# Nanobody variants against a fungal ACB domain

## The starting interface

The starting design was a 124-residue nanobody modelled against an ACB domain-containing protein from Dikarya. All structures and binding effects described here were computed, and none was measured.

Target sequence: MSSTDQKFEKARDIVNSLPKDGNDKPTTNEQLEFYGLYKQAIVGDVNTSRPGIMSFAERHKWDAWKAREGLSQEDAKTKYVEVSEELFIQSPWLNVLFLSSPLIASDSY

Starting nanobody: EVQLVESGGGLVQPGGSLRLSCAASGFSLSDYPVGWFRQAPGQEREFVALIFDGGSIIDYSDSAKGRFTISRDNAKNTVYLQMNSLKPEDTGVYFCAAQRWWTGVIGPETLSYWGQGTQVTVSS

Here is the predicted structure of the unmutated complex.
């Protein structure tokens, strides 16, 4: 397992632990960026049809994935980690998790 | 119990205005993207307007743009559709839907709630 894969899996686990509701949850744009990068990292380019307008949540998730079309899976993992680290630094309670995480300590933070 | 309830429909003359409300009970609408759709008799439901939680993304159909405004009031757990310059073509049953995607990155579930609809009739 590569260093990039280890960082990606750790970032994924921290993101999955983020609040789902209230003021401390990621913004809508952050949520969509995480989803799009995750799908690109795991699946690669979009391989399904765009959902219909009545499924607007699924449609926006698909659009976020489509927007990352062309990134290699490795580059998508790297980008996912970068976006996650930016979020962790900006959140007071996530900053505590960030400081205690091997992911962060390994990169001169 | 969890539900969405639309209100504010009615009969109005062309050029008139109506304000539709989409009120949630049993859950917090502030964490949900909300969309308005409409359906004329014999037609498929069509998109009208969309607002994301916190108002971060707002979108309108071509027919609504410039005439309709979607907004939210989280303190009242309600989303509104202000409809101005109404035309006979706007006649139909208006539905709101709340759909949420954020349940986790790895296997997100989409939760979807729909209201029962409110009738809007634009006629001389």
């Amino acid at each position: 397992m590569s260093s990039t894969d280890q960082k990606f899996e750790k970032a994924r686990d921290i993101v999955n632990s983020l609040p789902k509701d209230g003021n401390d949850k990621p913004t809508t744009n952050e949520q969509l960026e995480f989803y799009g990068l995750y799908k690109q990292a795991i699946v690669g380019d979009v391989n399904t049809s765009r959902p219909g307008i009545m499924s607007f949540a699924e449609r926006h998730k698909w659009d976020a994935w489509k927007a990352r079309e062309g990134l290699s899976q490795e580059d998508a993992k790297t980008k996912y980690v970068e976006v996650s680290e930016e979020l962790f630094i900006q959140s007071p309670w996530l900053n505590v998790l960030f400081l205690s995480s091997p992911l962060i300590a390994s990169d001169s933070y | 119990e969890v539900q969405l309830v639309e209100s504010g429909g009615g009969l109005v003359q062309p050029g008139g205005s109506l304000r539709l409300s989409c009120a949630a009970s049993g859950f917090s609408l502030s964490d949900y993207p909300v969309g308005w759709f409409r359906q004329a008799p014999g037609q498929e439901r069509e998109f009208v307007a969309l607002i994301f939680d916190g108002g971060s993304i707002i979108d309108y159909s071509d027919s609504a743009k410039g005439r309709f405004t979607i907004s939210r009031d989280n303190a009242k757990n309600t989303v509104y559709l202000q409809m101005n310059s109404l035309k006979p073509e706007d006649t139909g049953v208006y539905f709101c839907a709340a759909q949420r995607w954020w349940t986790g990155v790895i296997g997100p579930e989409t939760l979807s709630y729909w209201g029962q609809g409110t009738q809007v009739t634009v006629s001389s």

Residues were numbered sequentially along each chain, not by an antibody scheme. The nanobody's framework residues Phe37, Arg45, Phe47 and Trp114 covered a hydrophobic target patch formed by Ile53, Met54 and Phe56. CDR1 lay beside target Asp21, CDR2 met Lys25, Thr28 and His60, and CDR3 stretched across the target helices from Val15 to Lys61.

## CDR3 and the neighbouring loops

The first mutant was D31N/Q99E/R100L/W101L. Binder Asp31 and Arg100 had contacted target Asp21, Gln99 had hydrogen-bonded to the target backbone at Met54, Phe56 and Ala57, and Trp101 had rested against target Thr28, Leu32, Ala57 and Lys61. Predicted affinity fell sharply, and no reliable pose emerged. Glutamate lacks glutamine's hydrogen-bond donor and leucine cannot form arginine's salt bridge, so either loss may have contributed.

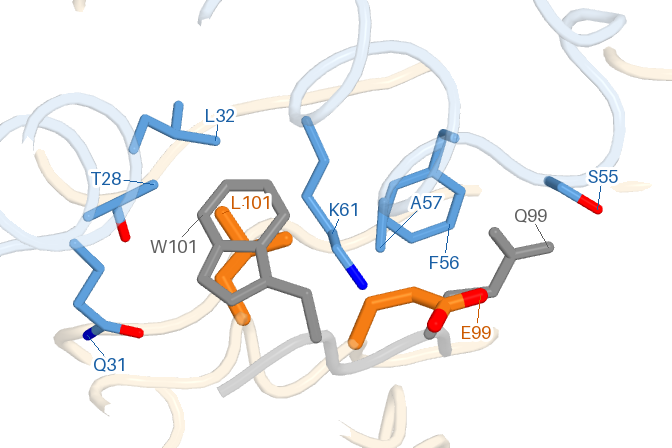
W101L and Q99E are shown with old side chains in gray, new ones in orange and target residues, including Thr28, Phe56 and Lys61, in blue. The close-ups each come from a single predicted structure, whose polar contacts are dashed; a bond that most other predictions lack is treated as absent in the text.

V34Q/I57F changed binder Val34, which had grazed target Phe56, and Ile57, which had brushed target Thr28, Asn29, Leu32 and His60. The modelled interface deteriorated severely. The binder's placement became uncertain, and such light contacts did not explain the loss.

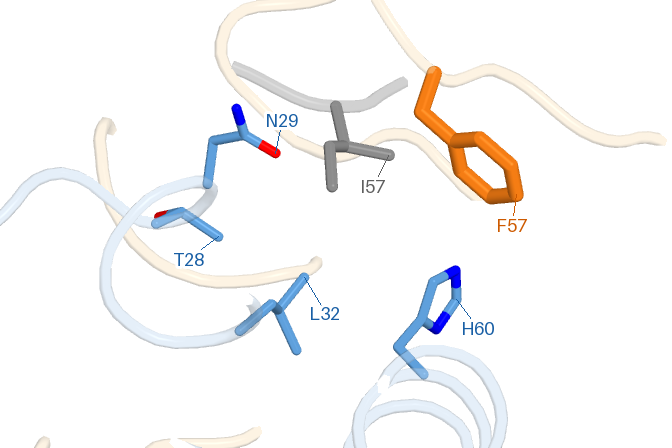
I57F is shown with target Thr28, Asn29, Leu32 and His60.

D31N/Q99E/W102F/V105L repeated two substitutions and also replaced binder Trp102, which had touched target Val15, Lys20 and Gln31, and Val105, which had met target Val15, Asn16 and Tyr38. Computed binding went down steeply, leaving no dependable pose. Loss of the Gln99 amide was again a plausible cause, though not an isolated one.

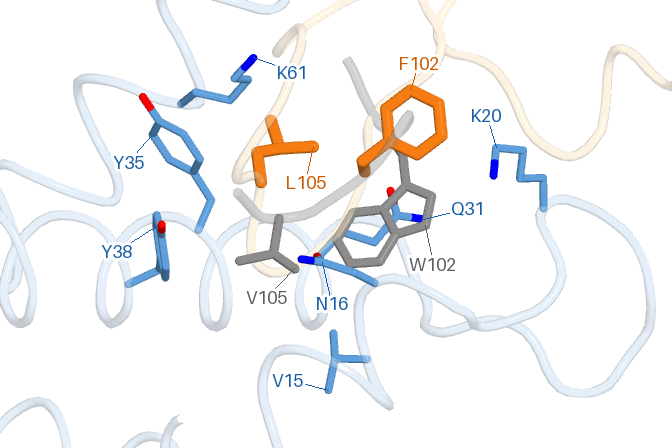
V105L and W102F are shown near target Val15, Lys20, Gln31 and Tyr38.

Before D53N/I106D, binder Asp53 had formed a salt bridge with target Lys25 and a hydrogen bond to Thr28, while binder Ile106 had leaned on target Arg12 and Tyr38. The pair was expected to reduce affinity. Its geometry was unresolved, but removing the charge facing Lys25 may have mattered.

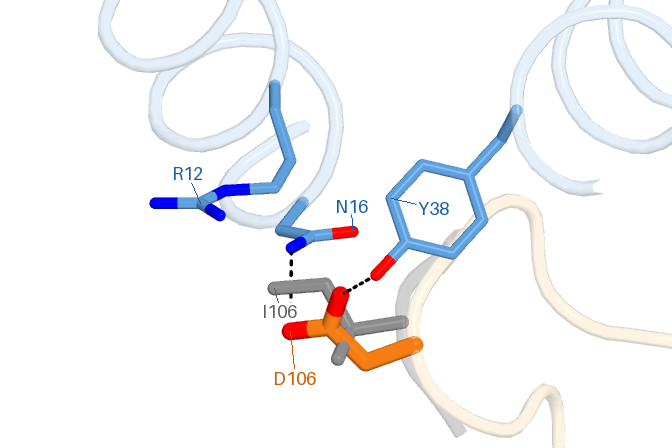
I106D is shown with target Arg12, Asn16 and Tyr38.

W102L alone replaced the binder ring lying against target Val15, Lys20 and Gln31. It was predicted to be neutral and was not kept. Leucine retained only Lys20, while the backbone of binder Thr103 gained a hydrogen bond to that residue, perhaps offsetting the lost packing.

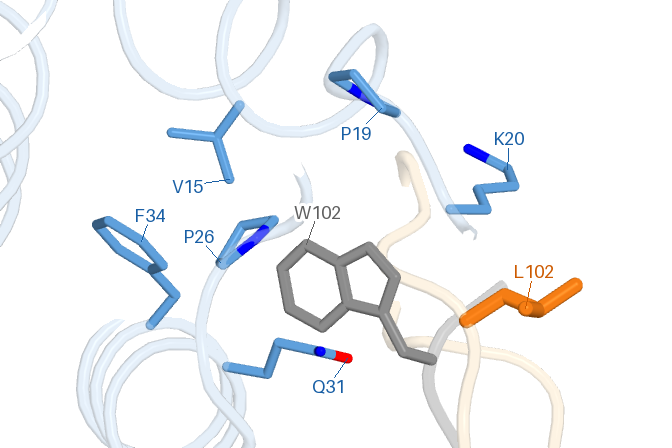
W102L is shown beside target Val15, Lys20 and Gln31.

T103Q/T110Y altered binder Thr103, in faint contact with target Lys20, and Thr110, hydrogen-bonded to target Glu58. Predicted affinity fell markedly, and the complex could not be modelled with confidence. A tyrosine may have been too bulky to take over the short threonine's hydrogen bond.

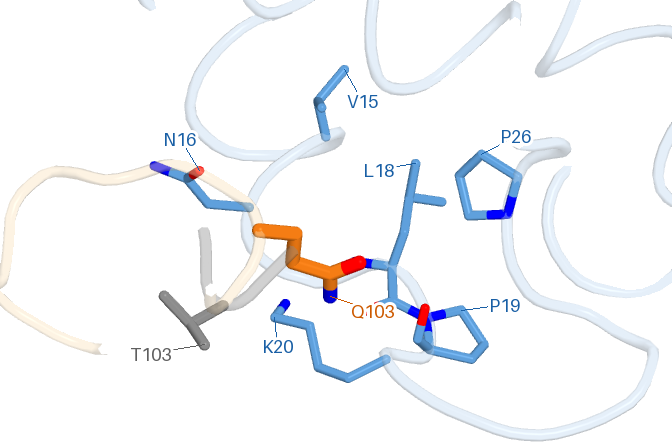
T103Q is laid onto the earlier design's pose near target Val15, Lys20 and Pro26.

In G35D/D53G/S56N/T110R, the replaced binder residues had, respectively, skimmed target Phe56, engaged Lys25 and Thr28, bonded to Thr28, and bonded to Glu58. The combination was predicted to be strongly deleterious. No trustworthy pose was available, but disrupting several polar contacts while placing a charge near Phe56 offered a possible explanation.

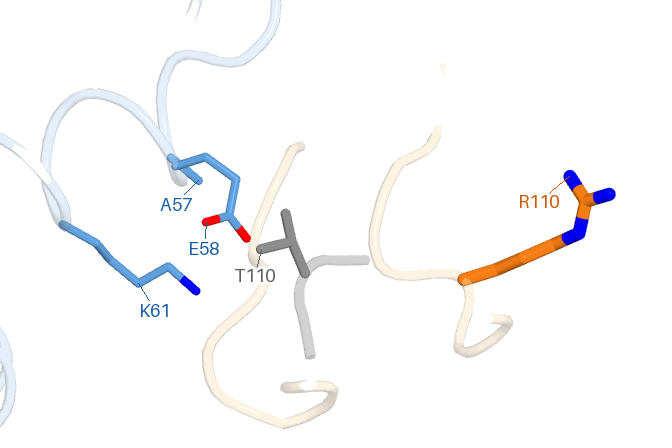
T110R is laid onto the earlier design's pose beside target Ala57, Glu58 and Lys61.

D31L/W102Y exchanged the binder aspartate beside target Asp21 and the tryptophan against Val15, Lys20 and Gln31. Computed binding went down substantially, without a settled pose. Because position 102 had tolerated leucine, D31L was a reasonable suspect, although tyrosine could have carried its own cost.

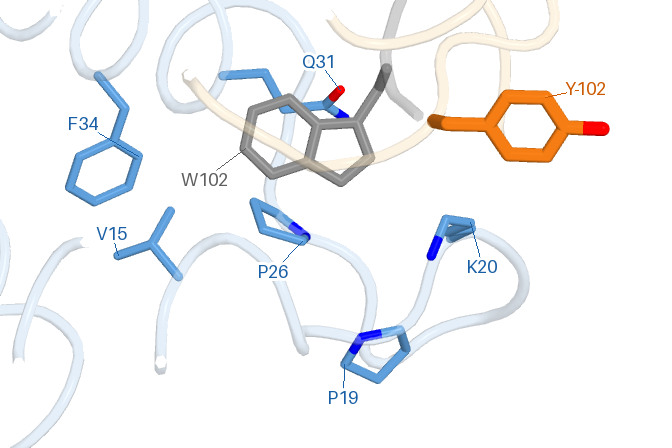
W102Y is shown with target Val15, Lys20 and Gln31.

## Around the target's Asn16–Thr28 segment

G54D added a side chain at a CDR2 position that had made no stable target contact. Predicted affinity rose, and this mutant replaced the starting design as the running best. Binder Asp54 only grazed target Thr27, and binder Trp102 lost its packing against Val15, so the contacts did not account for the gain.

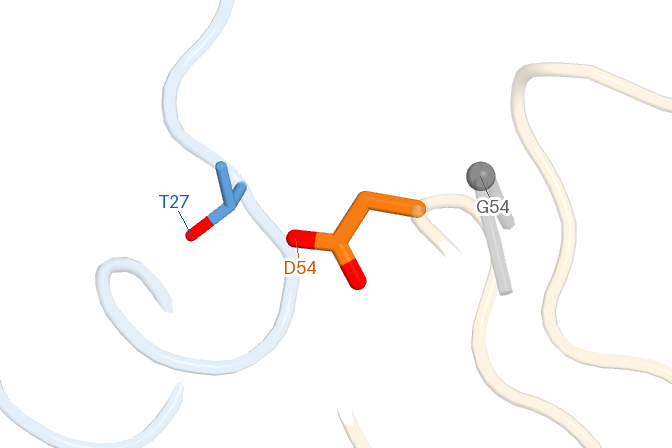
G54D is shown next to target Thr27.

On that background, V105E replaced a binder valine that had touched target Val15 and bonded through its backbone to Asn16. Computed binding was essentially unchanged, and valine was retained. Glutamate made only glancing contact with Asn16, suggesting that the valine's contacts contributed little in this design.

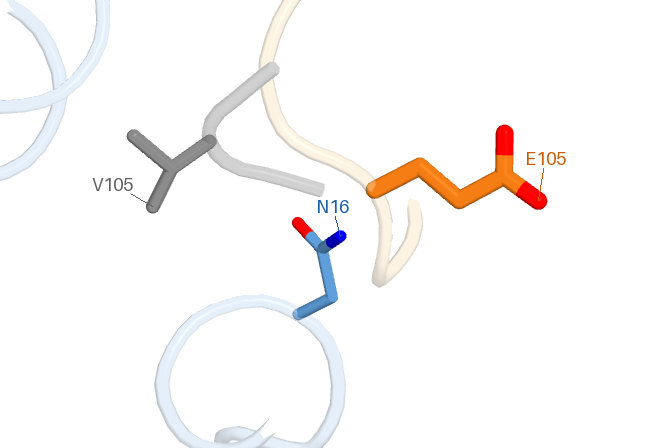
V105E is shown near target Asn16, with the old binder laid onto the new pose.

D31K reversed the charge of binder Asp31, which in the running best sat near target Asp21, bonded to the Gly22 backbone and formed a salt bridge with Lys25. The substitution was expected to reduce affinity greatly. Lysine lost those contacts and bonded only to the Lys25 backbone. The positive charge of Lys25 therefore probably mattered more here than repulsion from Asp21.

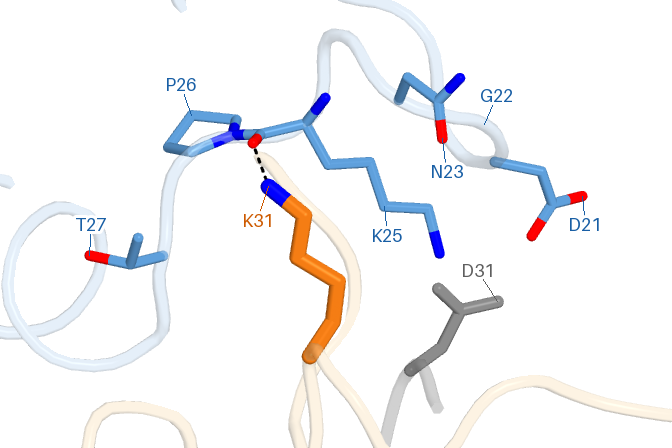
D31K is shown among target Asp21, Gly22 and Lys25.

## The target helices and their flanking loops

P33A/G104Q changed binder Pro33, by then only brushing target Phe56, and Gly104, in slight contact with target Asn16 and Lys20. The modelled interface improved, and both substitutions joined G54D in the running best. Ala33 packed against Phe56, while Gln104 reached target Tyr38 and hydrogen-bonded to Tyr80. Binder Asp31 also lost its contact with the like-charged Asp21, and any of these changes could have helped.

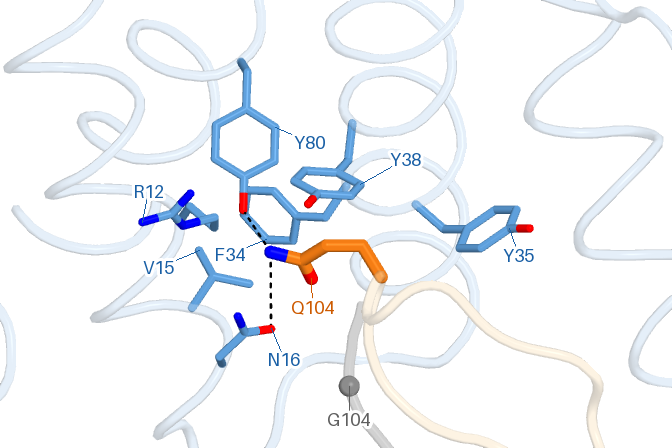
G104Q is shown near target Asn16, Tyr38 and Tyr80, with the old binder laid onto the new pose.

F52M/W101L/Q104G/I106D reverted that glutamine and replaced three hydrophobic binder residues. Phe52 had contacted target Thr28 and His60; Trp101, target Thr28, Gln31, Leu32 and Lys61; and Ile106, target Tyr38 and Lys39. Computed binding went up, making this the running best. Met52 and Leu101 preserved their predecessors' contacts, with Leu101 adding Ala57. Gly104 gave up Tyr38 and Tyr80, but Asp106 hydrogen-bonded to target Asn16 and Tyr38, possibly contributing to the gain. The earlier losses involving W101L and I106D thus likely reflected their accompanying substitutions or a different background.

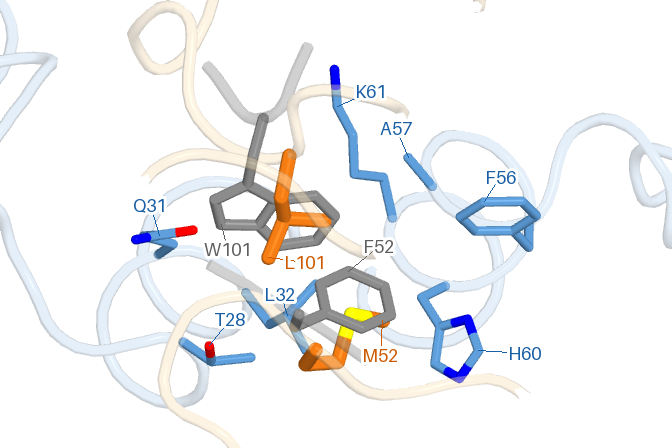
W101L and F52M are shown with target Thr28, Leu32, His60 and Lys61.

L50F enlarged a binder side chain that had rested on target Phe56. Predicted affinity fell. The new ring contacted target His60 instead, suggesting that it did not fit the space leucine had occupied beside Phe56.

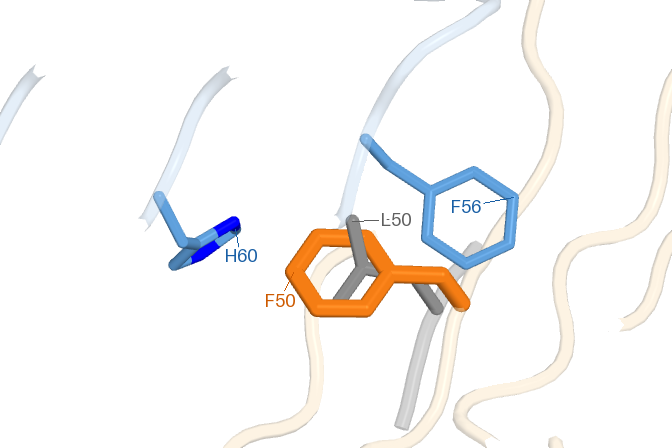
L50F is shown with target Phe56 and His60.

D54Q/T103Y replaced binder Asp54, which now hydrogen-bonded to both the backbone and side chain of target Thr28, and Thr103, which skimmed target Lys20. The pair was predicted to be deleterious. Tyr103 bonded to the target backbone at Leu18, Pro19 and Lys20, but Gln54 kept only faint contacts and binder Asp106 lost its bond to Asn16. These losses apparently outweighed the tyrosine's additions.

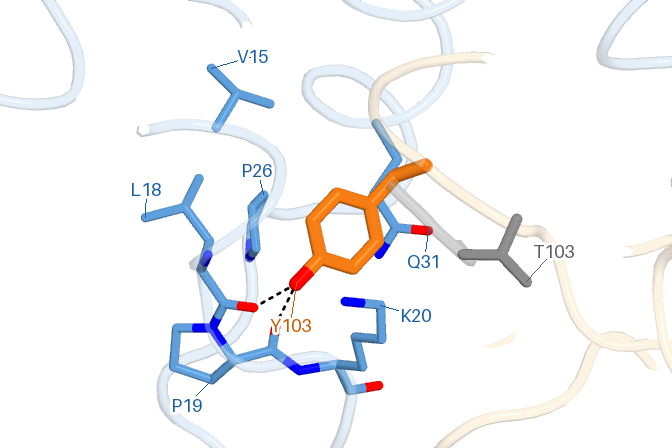
T103Y is shown near target Leu18, Pro19 and Lys20, with the old binder laid onto the new pose.

D31E/G35A/L50I/E109R involved binder Asp31 at target Asp21, Gly22 and Lys25, binder Gly35 and Leu50 at Phe56, and binder Glu109 beside the like-charged Glu58. Predicted affinity held about level, and the running best stood. Arg109 formed a salt bridge with Glu58, and Ala35 and Ile50 both packed against Phe56, whereas Glu31 lost the bonds to Gly22 and Lys25. Gains and losses may have cancelled.

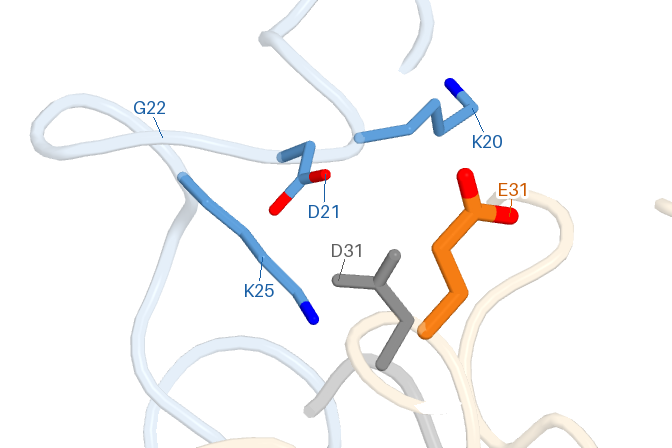
D31E is shown with target Lys20, Asp21, Gly22 and Lys25.

L101Y/V105T changed binder Leu101, nestled among target Thr28, Gln31, Leu32, Ala57 and Lys61, and Val105, now against target Phe34, Tyr38 and Tyr80 with a backbone bond to Asn16. The modelled interface deteriorated. Tyr101 bonded to target His60 but left Gln31 and Lys61, and Thr105 held no persistent contact. Since tryptophan had been accommodated at 101 and glutamate at 105, the loss probably reflected local fit in this background more than size or polarity alone.

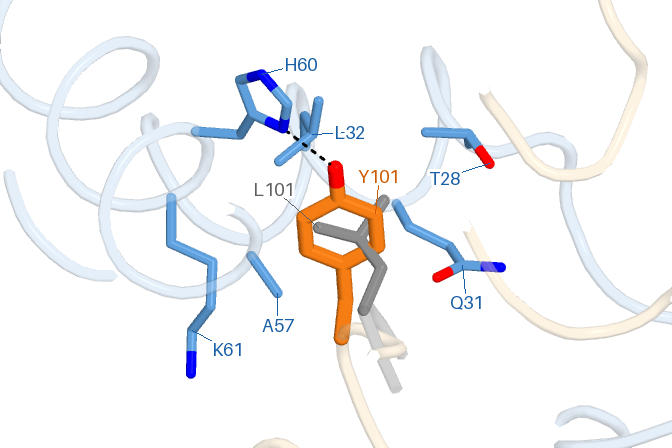
L101Y is shown among target Thr28, Gln31, Leu32, His60 and Lys61.

## The interface as a whole

The best design overall was the F52M/W101L/Q104G/I106D mutant, which differed from the start by P33A/F52M/G54D/W101L/I106D. Its predicted binding was far better than that of the starting design, and its interface was modelled with moderate confidence.

Final nanobody: EVQLVESGGGLVQPGGSLRLSCAASGFSLSDYAVGWFRQAPGQEREFVALIMDDGSIIDYSDSAKGRFTISRDNAKNTVYLQMNSLKPEDTGVYFCAAQRLWTGVDGPETLSYWGQGTQVTVSS

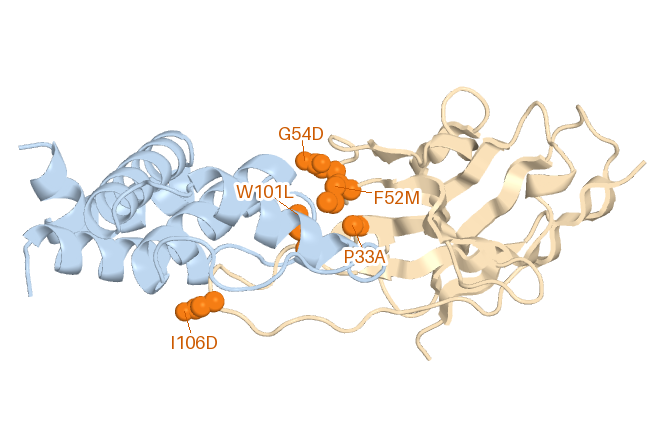
The final complex is shown with the target in pale blue, the binder in pale orange and side chains that differ from the start as orange spheres.

The predictions favored a largely hydrophobic cradle for target Ile53, Met54 and Phe56, built from binder Ala33, Phe37, Phe47, Leu50, Ala97 and Trp114, with the Gln99 amide bonding to the adjacent target backbone. They also favored short acidic side chains at binder positions 31, 53 and 54, facing target Lys25 and Thr28, alongside binder Arg100 paired with target Asp21. Binder Met52, Leu101, Trp102 and Val105 supplied nonpolar packing against the helices, and Asp106 supplied hydrogen bonds to target Asn16 and Tyr38, although positions 102 and 105 had each tolerated a single substitution in earlier designs.

Only G54D was predicted to be beneficial in isolation. The clearest choices to avoid were lysine at binder position 31 and phenylalanine at 50. Replacing Asp53, Gln99 or Thr110 was also disfavored, but that evidence came solely from combined substitutions.